A minibinder against a Kazal-like domain from Characiphysae

The site on this Kazal-like domain-containing protein from Characiphysae is chemically awkward. Much of it is loop, with a phenylalanine, a proline and a methionine set among acidic side chains and an arginine, and a helix lies alongside. A binder has to cover the nonpolar groups while leaving the charges and backbone amides with either a partner or water. Nothing here was tested at the bench: the structures and all effects on binding are model predictions.

Target sequence: MAAAGTGADSSTTPRKAKCENFPDDMCTREYVPLCGSDGLTHSNECILCSDIRKKQQDIMVVKEGECVST

Starting binder, 78 residues: SKYMERVLEVKRKDNIYFIKADINGNIFYIDYDKKERMAYIYREDDPEGKGIIKKNYGMPFKEFVRLVRRAVRKALAQ

Backbone model:
């Protein structure tokens, strides 16, 4: 079970990628960036999910948007 | 199945296959990266593929995915 239902507290927890919506390695190039726990900006959720499957890496989303756009 | 695909053009540069396909009467472009085994889908007037999320190209989305996979398979066999 993903960390769904995490209660409010003083710290922010990275979220799991929503890969149930993207089970195939078939994506668009729409740019809706996500900052991963791997330190990389992923172009969209579909591509992030593909990277998770291919790298067998538990990459979490630490930020909506690009990693360096603060 | 009443949903059909036809590969119209295949061009290759390195590991990338540039596929033009007719899927259920609609022209789609598929850039297939054979090294990453990743397909990027778009239309001529929608190069980011924003409208692809829309499931109403006359077929259920699962059927669309199946036809895209078949188009890629045919292109790789050429």
């Amino acid at each position: 079970m993903a960390a769904a239902g995490t209660g409010a507290d003083s710290s922010t927890t990275p979220r799991k990628a929503k890969c149930e919506n993207f089970p195939d390695d078939m994506c668009t190039r729409e740019y809706v960036p996500l900052c991963g726990s791997d330190g990389l900006t992923h172009s969209n959720e579909c591509i992030l999910c593909s990277d998770i499957r291919k790298k067998q890496q538990d990459i979490m989303v630490v930020k909506e948007g690009e990693c360096v756009s603060t | 199945s009443k949903y059909m695909e036809r590969v119209l053009e295949v061009k290759r540069k390195d590991n990338i296959y540039f596929i033009k396909a007719d899927i259920n009467g609609n022209i789609f472009y598929i850039d297939y990266d054979k090294k990453e085994r990743m397909a990027y889908i778009y239309r001529e007037d929608d190069p980011e593929g924003k409208g692809i999320i829309k499931k109403n190209y006359g077929m259920p989305f699962k059927e669309f995915v199946r036809l895209v996979r078949r188009a890629v398979r045919k292109a790789l066999a050429q």

In the starting model, the binder's fourth strand ran along the target loop, with Ala39 and Ile41 making backbone hydrogen bonds to target Asp25 and Cys27. Binder Glu48 continued the pairing with the backbone of Arg29 and Glu30. Phe64, Val65 and Val68 of the binder's helix gathered around target Met26, and binder Asp31 and Arg69 formed salt bridges with target Arg29 and Asp24, respectively. Each candidate was one substitution in the best design so far, initially this one.

The first candidate, F64Q in the binder's helix, ranked lower than the start. Phe64 had rested against target Met26, whereas glutamine kept no steady contact with the target, and binder Val68 also lost its hold on Met26. A polar amide probably sat poorly among the nonpolar side chains surrounding that methionine.

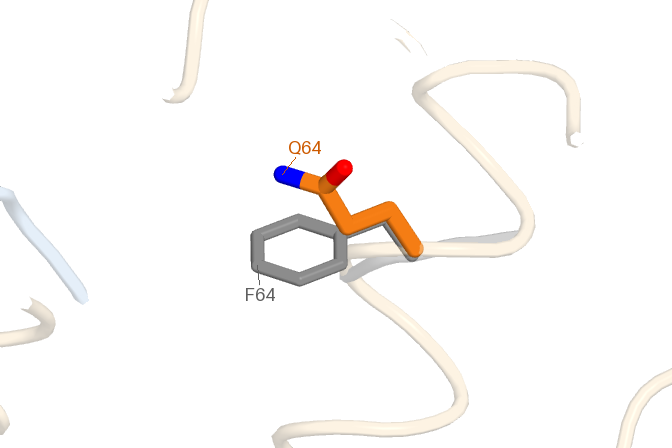
F64Q, with the old binder laid onto the new pose and no target residue near enough to draw; in the close-ups the old side chain is gray, the new one orange and target residues blue. The close-ups each come from a single predicted structure, whose polar contacts are dashed; the text counts only contacts that most of the models share.

M38H, on the fourth strand, was predicted to be severely damaging. Met38 had lain against target Asp25, Cys27 and Ile47, spanning loop and helix. With histidine, the complex could not be modelled with confidence. A rigid, polar ring presumably could not follow the path of a flexible, nonpolar chain.

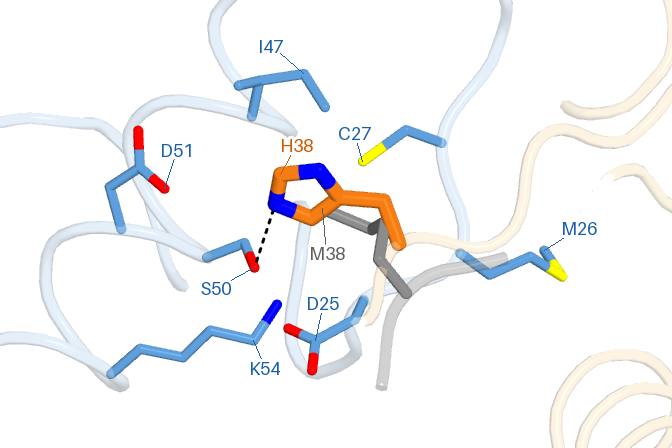
M38H, shown with target Asp25, Met26, Cys27, Ile47, Ser50, Asp51 and Lys54.

With G49E, in the binder loop after that strand, the modelled interface deteriorated. Gly49 had only grazed target Thr28, and the glutamate made similarly faint contact with Glu30. Next door, binder Glu48 lost its backbone hydrogen bond to target Arg29. Glycine allows backbone angles that other residues resist, so a side chain may have bent the loop away from its partner.

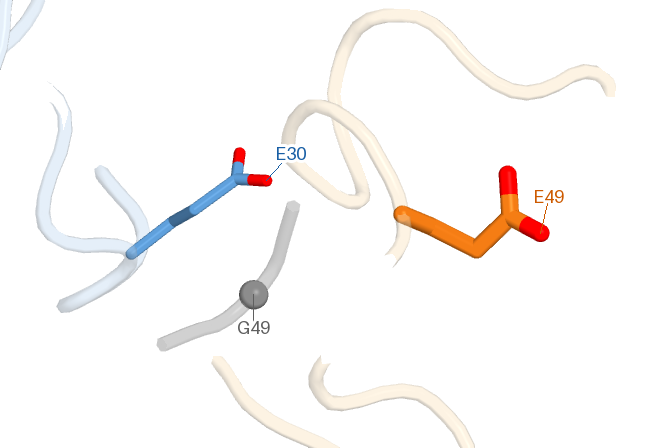
G49E near target Glu30, with the old binder laid onto the new pose.

D31E, on the binder's third strand, was predicted to be tolerated, with essentially no change in rank. The longer glutamate kept the salt bridge to target Arg29 but gave up the aspartate's close packing against it, while binder Val65 picked up a contact with target Asp24. Either acid apparently served the arginine, and Asp31 was retained.

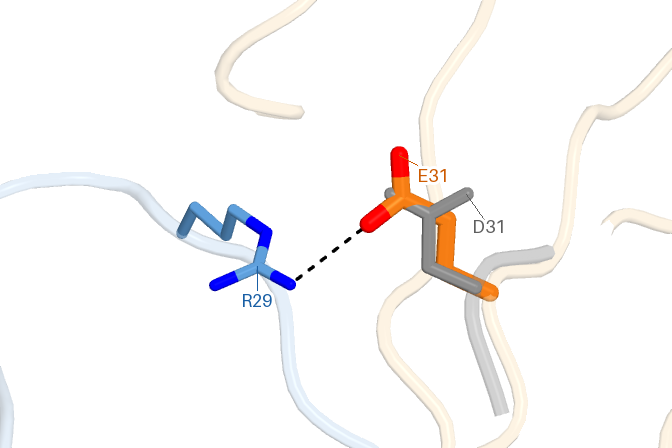
D31E beside target Arg29.

The predicted effect of E36K, in the loop leading into the fourth strand, was neutral. Both residues made a hydrogen bond to target Lys54 through their own backbone, which may be why reversing the charge mattered so little. Binder Met38 gained a contact with target Ser50, and binder Ile52 lost one with Thr28. The substitution was not carried forward.

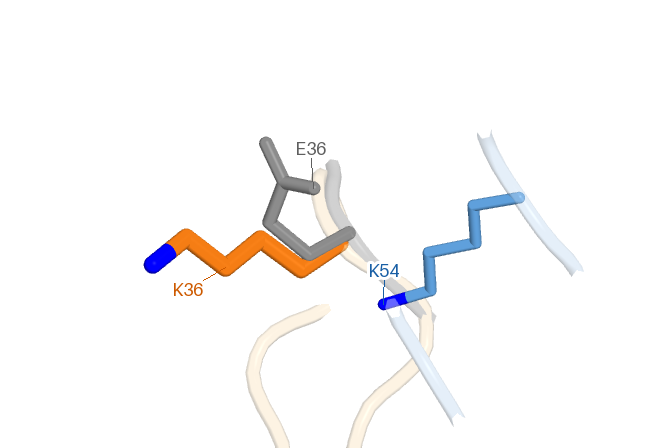
E36K beside target Lys54.

I52K, in the same binder loop as Gly49, was predicted to bind worse. Isoleucine had covered target Thr28, but lysine lay against Glu30 instead. Binder Lys50 lost its own contact with Glu30, and Glu48 lost its backbone bonds to both Arg29 and Glu30. New contacts from binder Met38 to Ser50 and Ile53 to Thr28 did not compensate. Putting a positive charge near the target's glutamate seems to have come at the price of the loop's backbone pairing.

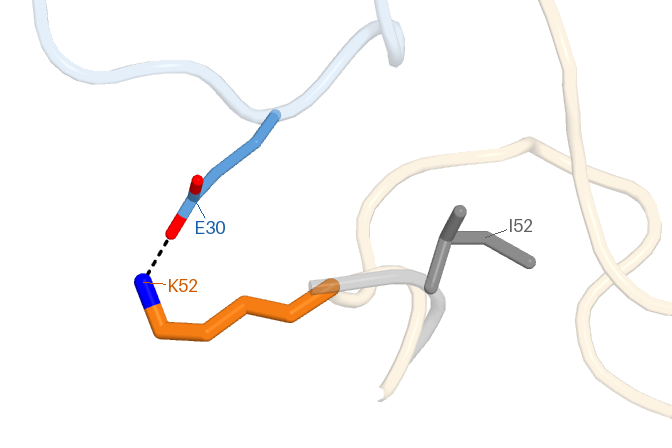
I52K near target Glu30, with the old binder laid onto the new pose.

G49T ranked below the best design so far, which was still the starting sequence. Threonine brushed target Thr28 and Glu30 without settling against either, and the backbone bond from binder Glu48 to Arg29 again disappeared. Since threonine is uncharged, repulsion from Glu30 could not be a general explanation for the trouble at this position.

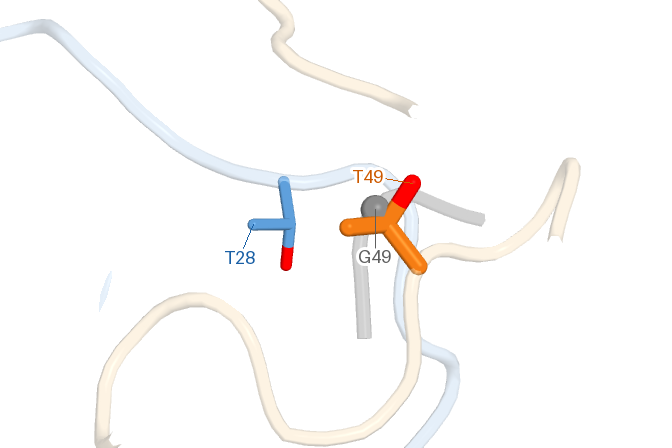
G49T beside target Thr28.

For G49S the predicted effect was negative. Serine, like glycine, made only glancing contact with target Thr28, yet binder Glu48 lost both its backbone bonds to the target. Binder Ile53 gained contacts with Cys27 and Thr28, and Val65 with Asp24, without making up the difference. Three quite different side chains had now broken the same bond to Arg29, which suggests that the loop's shape depended on glycine.

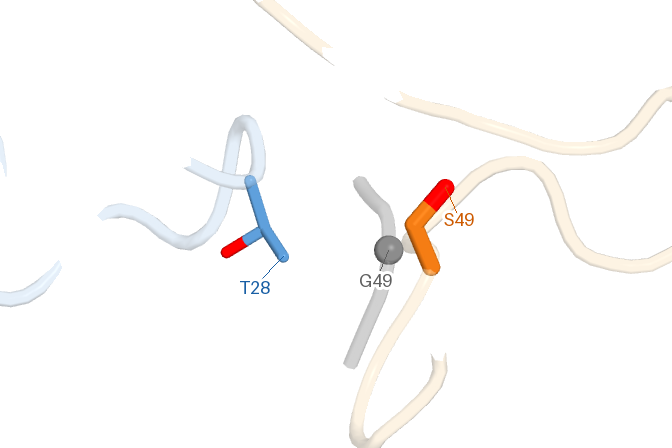
G49S beside target Thr28.

F64M, back in the binder's helix, ranked higher and became the best design so far. Methionine did not keep the phenylalanine's steady contact with target Met26, and the only gain was between binder Val65 and target Asp24, so the contacts explain little. Unlike glutamine, however, methionine is nonpolar and left Val68 against Met26. It may have filled its place in the binder while letting the helix settle differently. The candidates that followed carried Met64.

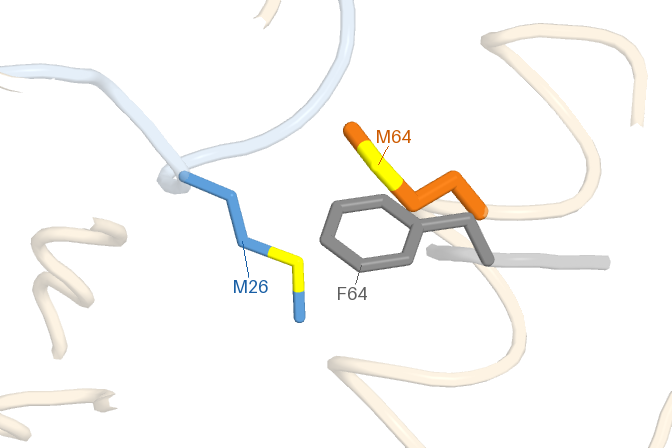
F64M beside target Met26.

A39H, in the paired part of the fourth strand, was predicted to be damaging. Histidine preserved the alanine's backbone bonds to target Asp25 and Cys27 and its contact with Met26, and it even added a hydrogen bond to the Asp25 backbone. The only loss was binder Val65's contact with Asp24. These changes do not account well for the result, though a bulky polar ring may be costly to accommodate beside Met26.

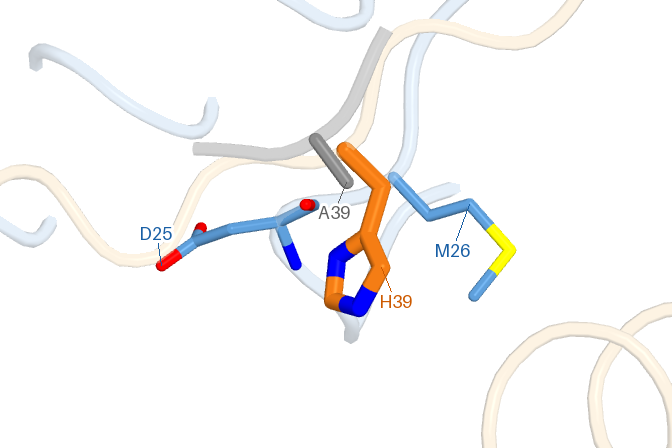
A39H with target Asp25 and Met26.

Y40Q, one residue along the strand, ranked far lower. Tyr40 had lain against target Arg29. Glutamine kept that contact, touched Thr28 and hydrogen bonded to its backbone, but the strand's other contacts shifted. Binder Met38 exchanged Asp25 for Ile47, Ala39 lost Met26, and Glu36 lost its bond to Lys54. Like charges also drew close, binder Glu36 to target Asp51 and binder Arg37 to target Lys54. The tyrosine's broad ring may have been needed to seat the strand.

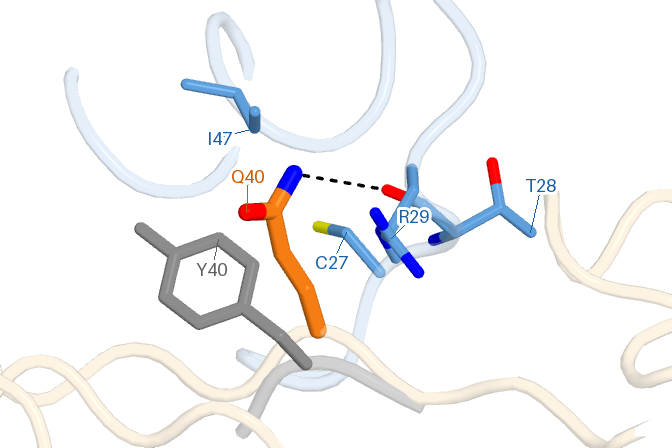
Y40Q with target Cys27, Thr28, Arg29 and Ile47.

With Y40H the modelled interface deteriorated sharply. Histidine still lay against target Arg29, while binder Met38 gained Ile47 and Val65 lost Asp24, modest changes for so large a fall. An aromatic ring alone was apparently insufficient. Tyrosine's larger, less polar face probably suits the flat guanidinium and aliphatic stem of the arginine better.

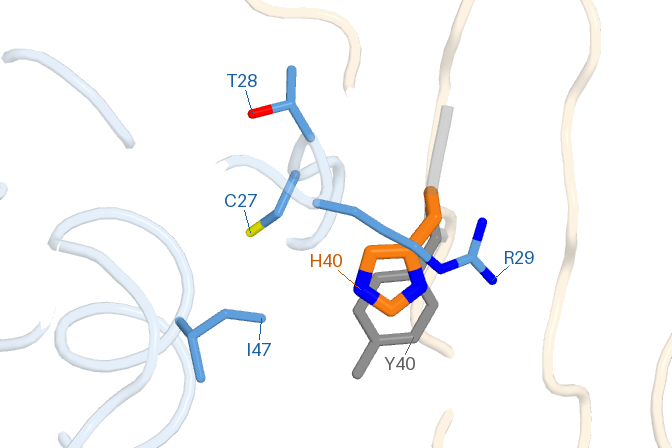
Y40H with target Cys27, Thr28, Arg29 and Ile47.

I41K, also on the fourth strand, had a strongly negative predicted effect. Ile41 had made a backbone hydrogen bond with target Cys27 and, in the starting model, touched Met26. The lysine variant gave no reliable binding arrangement. Lysine has the same backbone groups, so the likely cause was its side chain, which put a charge in a nonpolar neighbourhood and removed a branched residue well suited to a strand.

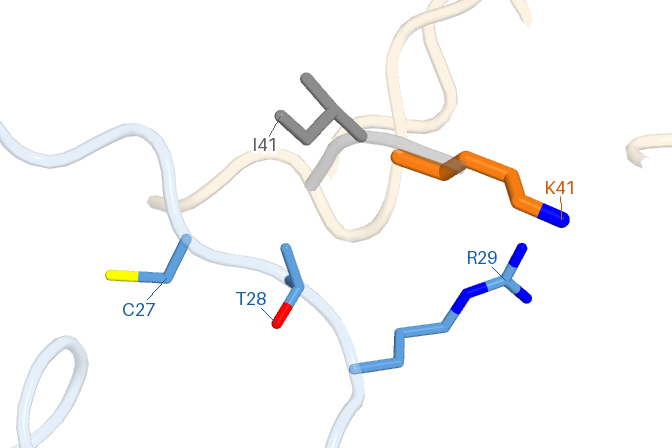
I41K with target Cys27, Thr28 and Arg29.

R37L, at the start of that strand, left the ranking about where it was. Arginine and leucine both merely skimmed target Asp25 and Lys54, and no other contact changed. The positive charge seemed to contribute little despite the nearby aspartate, and leucine offered no reason to replace it.

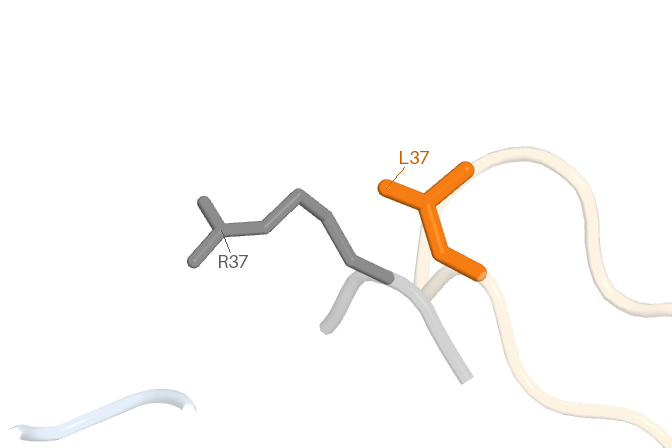
R37L, with no target residue near enough to draw.

Y40N was predicted to bind much worse. Where tyrosine had covered target Arg29, the short amide left the model unable to place the binder convincingly. Glutamine, histidine and asparagine are all smaller and more polar than tyrosine, and their shared outcome points to a need for a large ring at this position.

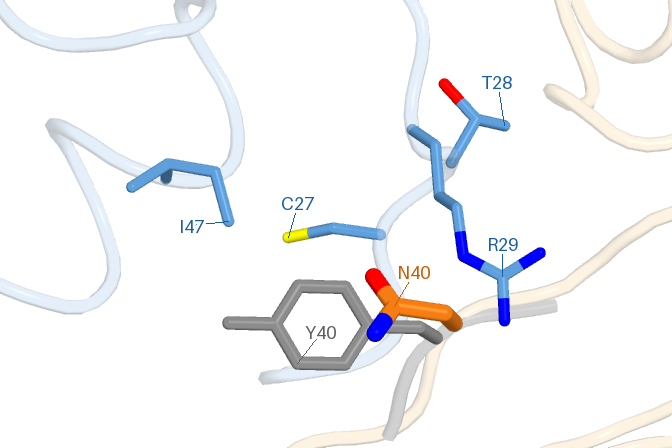
Y40N with target Cys27, Thr28, Arg29 and Ile47.

R37M was predicted to be tolerated, without a gain. In place of the arginine's slight contacts with target Asp25 and Lys54, methionine made a hydrogen bond to Lys54 through its backbone. Together with the leucine result, this suggested a position fairly indifferent to its side chain, and Arg37 stayed.

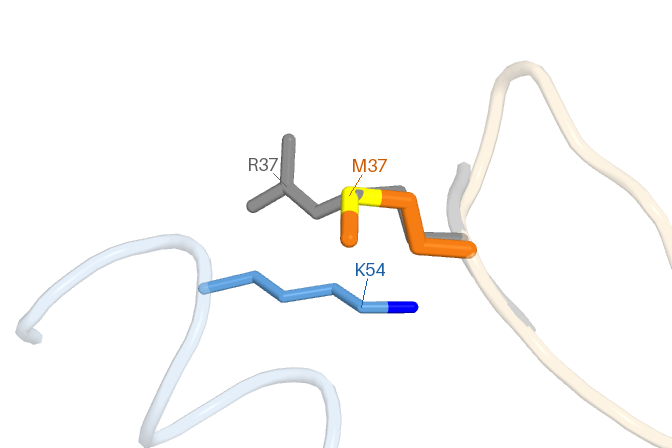
R37M beside target Lys54.

M38Y ranked far below the best design so far. Methionine had touched target Asp25 and Cys27, and tyrosine kept only Asp25. Binder Tyr40 gained contacts with Thr28 and Ile47, while Val65 lost Asp24. As with histidine, a stiff ring seemed unable to fit where methionine threaded between the target's loop and helix.

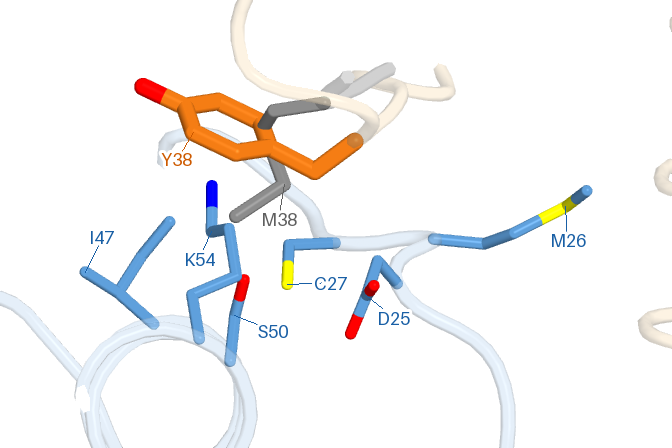
M38Y with target Asp25, Met26, Cys27, Ile47, Ser50 and Lys54.

I53F, in the binder loop beside Ile52, was predicted to be advantageous and was kept. Isoleucine had scarcely reached target Phe22. Phenylalanine nestled against Phe22, Pro23, Cys27, Thr28 and Cys46, a largely nonpolar patch well suited to an aromatic ring. Binder Phe61 and Val65 also came against Pro23, and Met38 against Met26, while Val65 left Asp24. The larger side chain probably filled space that isoleucine had left open and drew the neighbouring surfaces together.

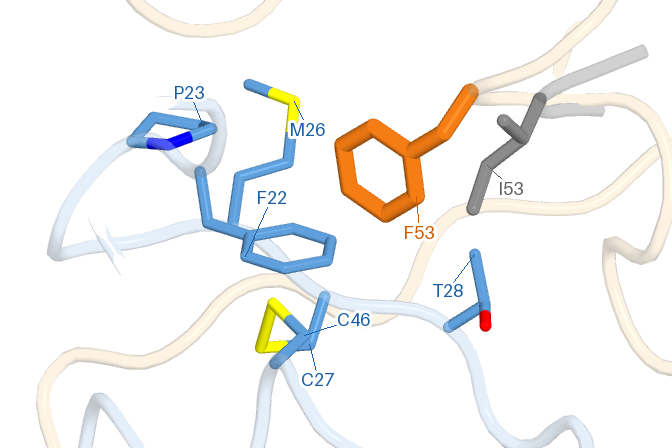
I53F with target Phe22, Pro23, Met26, Cys27, Thr28 and Cys46.

The best design overall thus carried F64M and I53F. It ranked far above the start, and its interface was predicted with confidence.

Final binder: SKYMERVLEVKRKDNIYFIKADINGNIFYIDYDKKERMAYIYREDDPEGKGIFKKNYGMPFKEMVRLVRRAVRKALAQ

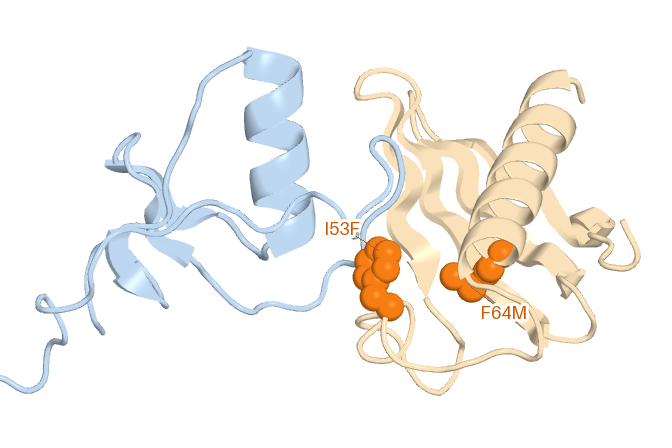
The whole final complex, with the target pale blue, the binder pale orange and the side chains that differ from the start as orange spheres.

For this target, the predictions favor a binder that pairs with the exposed loop backbone and surrounds that pairing with well-fitted, mostly nonpolar side chains. Binder positions 39 and 41 supply the backbone bonds to target Asp25 and Cys27, with a small alanine at the first and a branched, nonpolar isoleucine at the second. Position 38 favors flexible methionine, and position 40 a tyrosine against target Arg29 and Ile47. Binder Glu48 extends the pairing to Arg29 and Glu30, apparently helped by glycine at 49 and isoleucine at 52.

The target's patch around Phe22 and Pro23 favors an aromatic ring at binder position 53. Target Met26 is best served by nonpolar neighbours, including binder Val65 and Val68, with methionine preferred at 64 even without steady contact. Either acid at binder position 31 can meet target Arg29, and binder Arg69 pairs with Asp24 and Asp25 in the final model, although it was never varied. Positions 36 and 37 appear permissive.

The predictions argue against rings at 38, histidine at 39, smaller polar residues at 40, lysine at 41 or 52, a side chain at 49 and glutamine at 64. Added hydrogen bonds at 39 and 40 did not offset what those substitutions cost, and both modelled gains came from exchanging one nonpolar side chain for another while the backbone pairing stayed intact.